# A Minibinder Against a Crotonase-Family Protein

The target, a crotonase/enoyl-CoA hydratase family protein from Gammaproteobacteria: MTYSLENSIAILRFDDGKANAVSHAFIDQMMDGLDKAEQEAGAVVVLGREGMFSAGFDLKEIQKGPEAAASLVGRGAAMMHRMFSYPMPLVAGSTGHAIAAGAFMLLASDTRVGASGDFRIGLNETAISMVLPVFGFELARTRLSKRHQTAAVIQAQLFPPEEARDAGFLDHVVDADKVEATCIEAATTLAELPTQVYGAQKRKLRENPLARMAADLN

The starting minibinder, 63 residues long: MEINEEIEILLKEVENGIISIKEAIKRLRDFYSRVQSNYDEESFGILLQAIEAQAIVIEAEGR

Here is the predicted structure of the unmutated complex.
């Protein structure tokens, strides 16, 4: 991850050259970057790499055994709670595929700008005989269009970017080379809102799902 | 133990276009049903999700 601050906008760029897997290192970097930005920025932009936002939890960590898998998912839940409760504008630039925990990070963000292209966005749990974890269910129920919740959650449909916008994973879809600039423009505009009121309004609006997510963290 | 070796084989076959993602998931479920593993059903579900997500990315980029 790289961290940059320009014109009061913090930019967190994740590029592992591969899947941008949500590992312990990814979570550490996200949490540290969000903490740093809270002290010195007016808004945050989170970006992936060309063609990839994130494909979900780190397979290599999960392969260490069931205790490692539970630990990673538990820390992922804490990261999602931090993102969903973040006290200032949080803008995600979905630079490509966003699957499983990748899609949950989009649902946990305020404004989501996606790259057009042949990308898959969504939640695959039902297709693999899994029920969404508590944090994932709260994010999906809160942020997805009611019209699309059956397809996205119950039926495990993965969406191309334009349909993912209609479903509520994204707010805008733009050419891939415009994602970063569009995110920065959105963050700049949102940072002009009074930060304390922005954060208070967000936490009040999201009070019930945040409480249910927090109750499951231990 | 052996499940991690099977995963590596299946992901390589998906990468090389030898099998589909759907076939890889089916074979891994069949493998899990036949061998003893330290993964219970819940933790195996977490493992399978990560594998399918990674296989989706591999197939999309390898096209």

The binder laid its third helix across the site. On one side lay the target's L59, I62, Q63 and P66; on the other, polar N124 and E125 beside nonpolar I128 and M130. The structures and effects you'll hear about all came from computer prediction, not from measurement.

Each mutant was built on, and compared with, the best design so far, which I'll call the template. Changes always refer to binder residues.

## Both flanks of the site

We began with I7M, R29Q and A60G. In helix 1, I7 had rested on the target's Q63. R29, in helix 2, had touched target I128 and hydrogen-bonded to the A127 backbone, while A60, in helix 3, grazed target H97. This mutant was predicted to be less able to bind. It could not be placed reliably, so the cause stayed unclear.

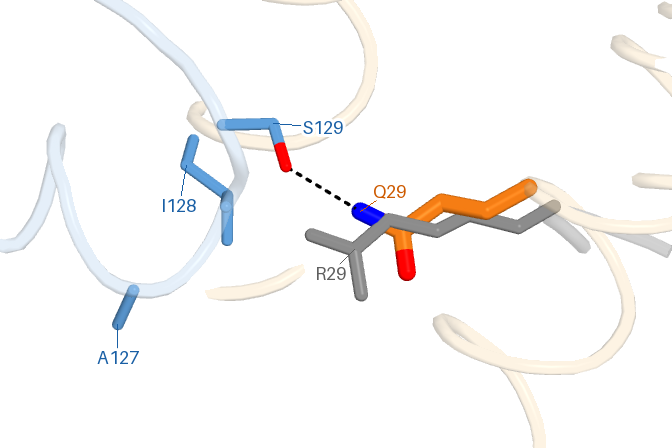
R29Q near target A127, I128 and S129, with the old side chain gray, the new one orange and target residues blue. These views use one predicted model apiece and draw its polar contacts as dashes; some don't hold up in repeat predictions, and the text doesn't count them.

Next came Y39Q, Q49R and E61D. Loop residue Y39 had hydrogen-bonded to the target backbone at I62, Q63 and G65. In helix 3, Q49 had bonded to target N124 and E125, and E61 had formed a salt bridge with the target's R49. The trio seemed to diminish predicted affinity sharply. Again the binder's position was uncertain, though disturbing several polar anchors at once may have been too much.

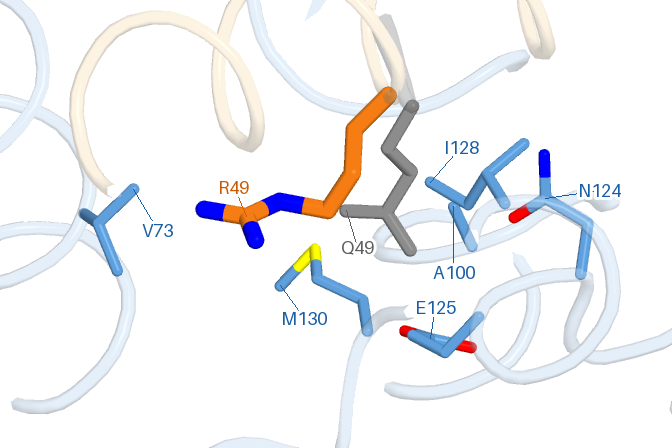
Q49R, laid onto the earlier design's pose, near target N124, E125, I128 and M130.

## The middle of helix 3

I51V trimmed a side chain that leaned on the target's L59. As a result, computed affinity rose greatly, and this became the template. Valine still touched L59, and a salt bridge from binder R63 to target D118 dropped out, so the contacts did not explain the gain.

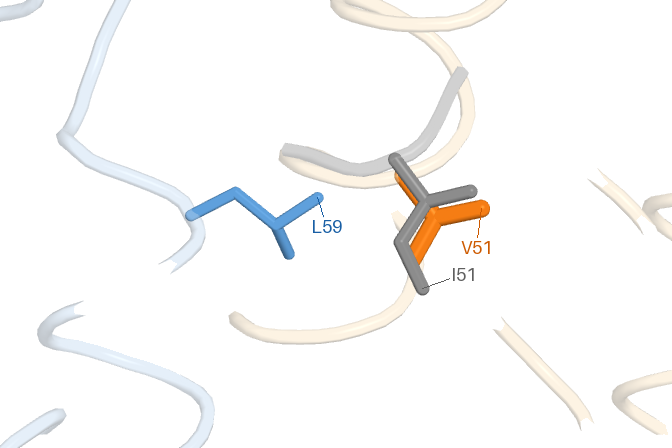
I51V beside target L59.

Next door, A50M enlarged an alanine that also sat against target L59. This variant was predicted to be far less able to bind. Methionine reached target G56 and F57 as well, but I'd infer that it crowded a spot suited to a small residue.

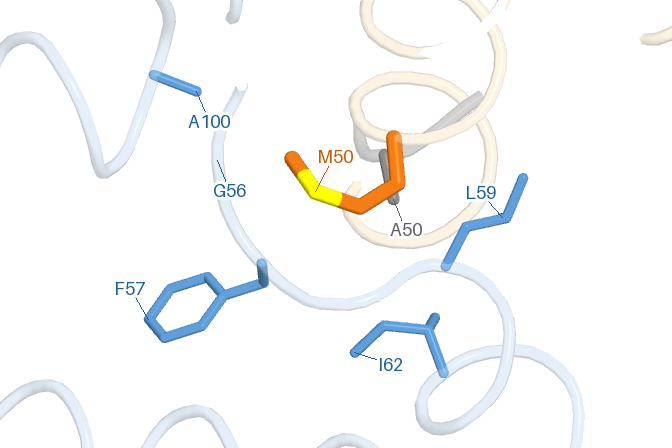
A50M among target G56, F57, L59, I62 and A100.

E52S shortened a glutamate that, in the template, hydrogen-bonded to target N124 and lay against I128. It seemed to enhance predicted affinity, and was carried forward. Serine kept the N124 bond and let go of I128, perhaps sparing the cost of burying a charge beside a nonpolar side chain.

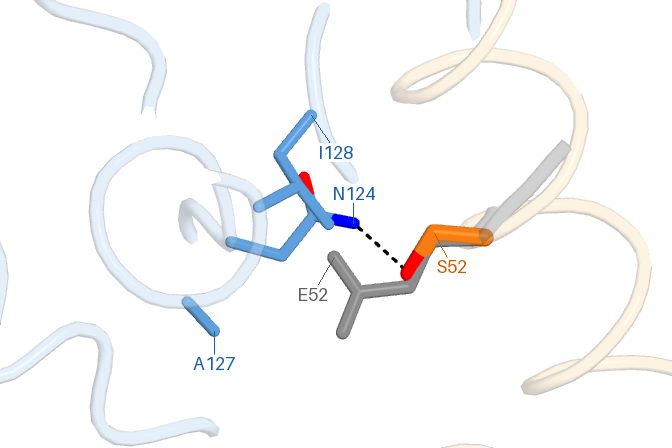
E52S near target N124, A127 and I128.

## Along helix 3 and its neighbors

Then came I46L, E61D and R63E. I46 had nestled against target I62 and V73, and E61 had paired with target R49. The binder's terminal R63 was bridging to target D118 again in this template. With these changes, modelled affinity decreased. Leucine shifted from I62 toward target A69 and M130, aspartate bonded to target H97, and both salt bridges vanished. Either the repacking or the lost charge pairs could have been responsible.

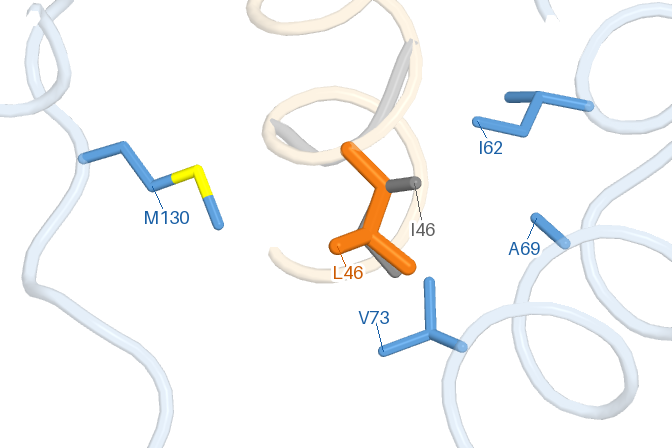
I46L among target I62, A69, V73 and M130.

I7H, Y39F and Q49I altered a residue skimming target L59 and Q63, the backbone-bonding tyrosine, and the glutamine bonded to target E125. The mutant was expected to bind far less well. Histidine gained a bond to Q63, but phenylalanine and isoleucine, lacking polar tips, surrendered their predecessors' side-chain hydrogen bonds. Binder N4 also lost its bonds to Q63. Added nonpolar contact apparently could not compensate.

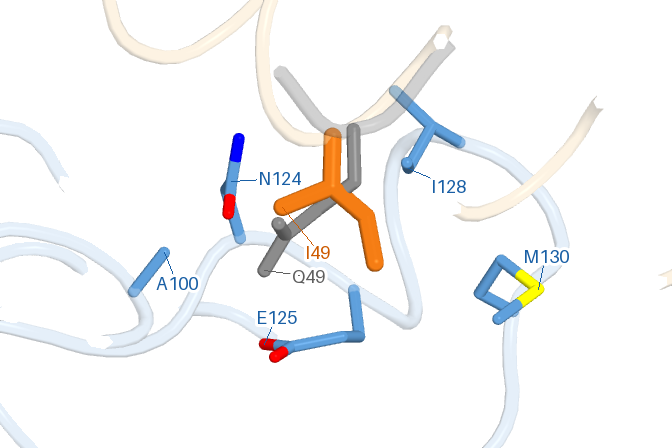
Q49I near target N124, E125, I128 and M130.

N38Y, V51S and S52H changed a loop residue resting on target P66, the valine on target L59 and the serine bonded to target N124. Together they seemed to cut predicted affinity steeply. Tyrosine and the new serine only brushed their partners, while histidine kept the N124 bond and added I128. Binder N4 again lost its bonds to target Q63, so looser contact along that flank was a plausible cause.

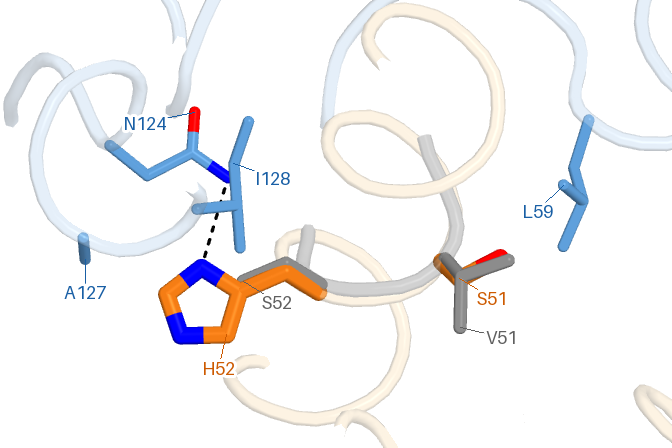
S52H and V51S with target L59, N124, A127 and I128.

G45L, Q49N and V51M all fell in helix 3. G45 had hardly reached target I128 and M130, Q49 had bonded to target E125, and V51 had touched target L59. As a result of these changes, computed affinity increased, giving us a new template. Leucine covered target I128, S129 and M130, asparagine preserved the E125 bond, and methionine only grazed L59. Binder E61 lost its salt bridge. Filling the nonpolar patch may have helped, but no change was tested alone.

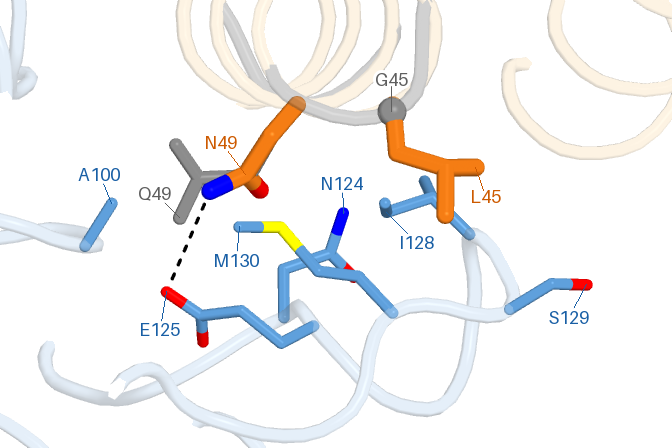
Q49N and G45L near target E125, I128, S129 and M130.

## The rim of the interface

I25V, S43G and E61D involved a helix 2 residue on target I128, and helix 3 residues on target P66 and H97, respectively. The mutant was predicted to bind about equally well, so the template stayed. Valine still reached I128, glycine lost P66, and aspartate hydrogen-bonded to H97. Either these edges were tolerant or the effects cancelled.

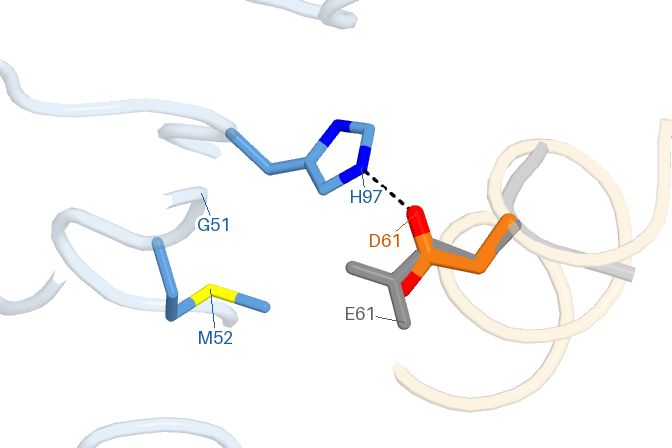
E61D near target G51, M52 and H97.

S20T added a methyl group to a loop residue with no lasting target contact. It seemed to leave predicted affinity intact and was not kept. Threonine likewise stayed clear of the target, which probably explained the indifference.

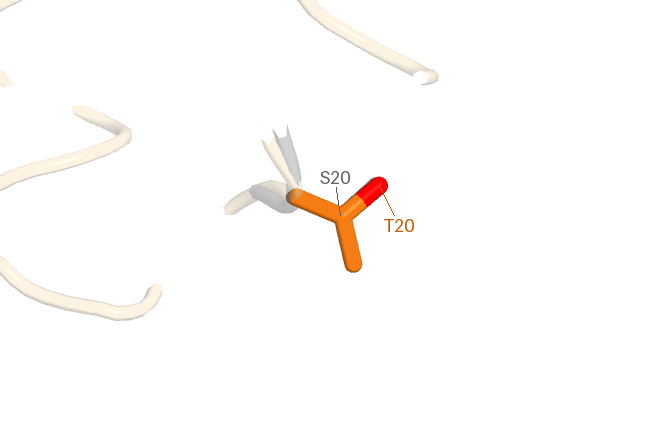
S20T, with no target residue close enough to draw.

S20T and I25V then returned alongside N38P, which replaced the asparagine on target P66. Modelled affinity held, and so did the template. Valine and proline kept the old contacts, suggesting that modest packing sufficed there; a new bond from binder N49 to target N124 brought no evident net gain.

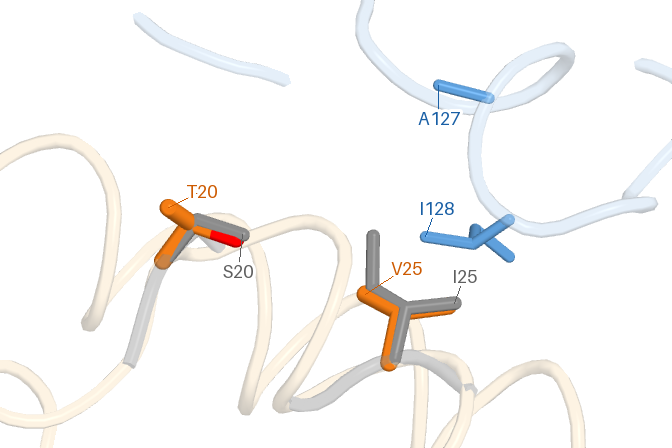
I25V and S20T, with target A127 and I128.

## Around the target's Q63 and P66

E8N removed a charge from a helix 1 residue that had no regular partner on the target. This variant was predicted to be about as able to bind, and was set aside. Asparagine just brushed target Q63, presumably too lightly to matter.

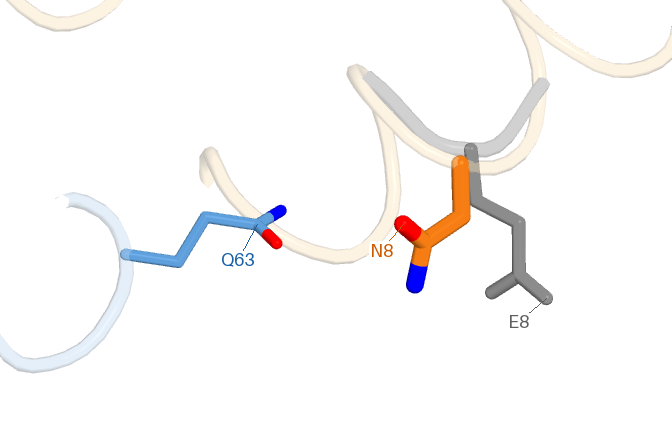
E8N near target Q63.

Y39N, S43I and L48I replaced the backbone-bonding tyrosine, the serine on target P66 and a helix 3 leucine on target I128. They seemed to diminish predicted affinity severely. I43 spread onto target A69 and A70, and I48 kept its contact, but N39 lost touch with the target. Asparagine was probably too short to stand in for tyrosine, although that change was not isolated.

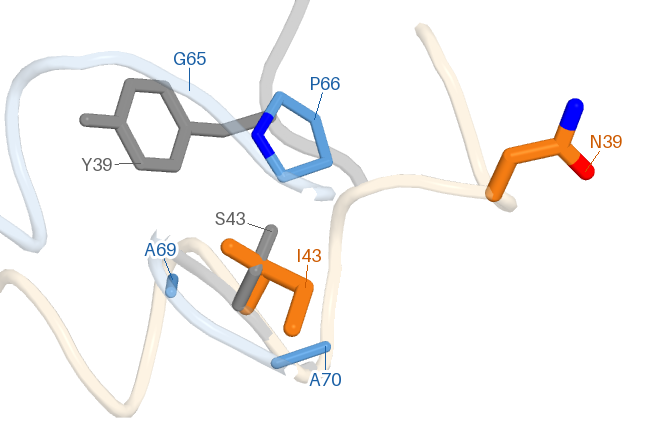
Y39N and S43I near target G65, P66, A69 and A70, with the old binder laid onto the new pose.

N4L swapped the helix 1 asparagine that hydrogen-bonded to the target's Q63 backbone. As a result, computed affinity fell. Leucine still touched Q63, but its side chain could not make that bond, and binder Y39 lost its bonds to target I62 and G65. I'd infer that N4 helped hold the tyrosine in register.

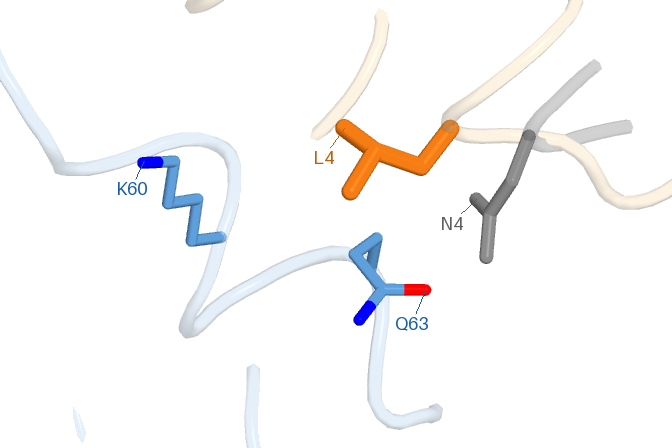
N4L near target K60 and Q63.

L47N made a helix 3 residue polar where it had packed against target I62 and Q63. The variant was expected to bind far less well. Asparagine retained only I62, and binder N4 and Y39 both lost bonds to the target backbone. Leucine's nonpolar bulk probably seated this whole flank.

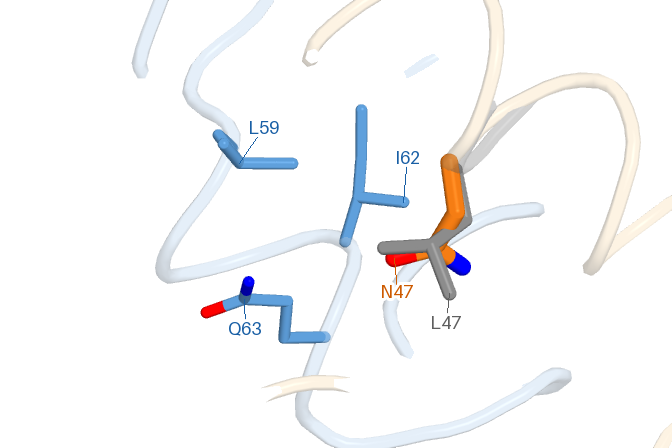
L47N beside target L59, I62 and Q63.

## What this target wants

The best design carried G45L, Q49N, I51M (by way of valine) and E52S. It was predicted to bind far better than the start, with a confidently modelled interface.

Its sequence: MEINEEIEILLKEVENGIISIKEAIKRLRDFYSRVQSNYDEESFLILLNAMSAQAIVIEAEGR

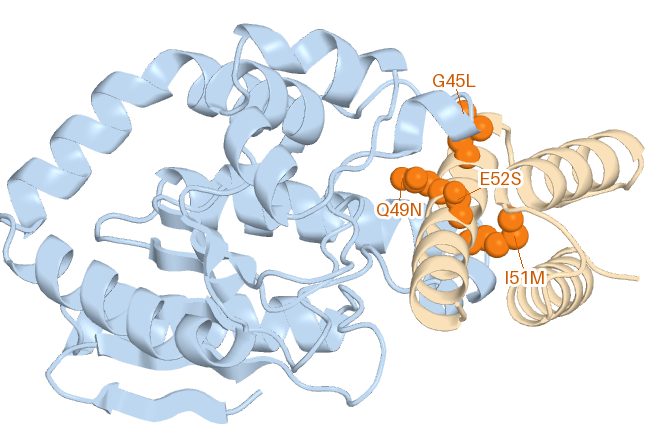
The final complex, with the target pale blue, the binder pale orange and side chains that differ from the start as orange spheres.

So what did the predictions favor? Around the target's I62 and Q63, they favored a nonpolar leucine at binder position 47, with N4 and Y39 hydrogen-bonding to the backbone. Every mutant that replaced Y39 fared far worse, though always alongside other changes.

Against target L59, they favored a small alanine at position 50. At 51, valine beat isoleucine and methionine was accepted in combination, so no simple size rule emerged. Opposite target N124 and E125, the best design used short, neutral hydrogen-bonding residues, S52 and N49, with L45 covering the nearby I128 and M130.

The rim, including binder positions 8, 20 and 25, tolerated the mild changes tried, and the best design managed without salt bridges. The things to avoid were bulk at 50, polarity at 47, and trading the backbone hydrogen bonds at 4 and 39 for nonpolar contact alone.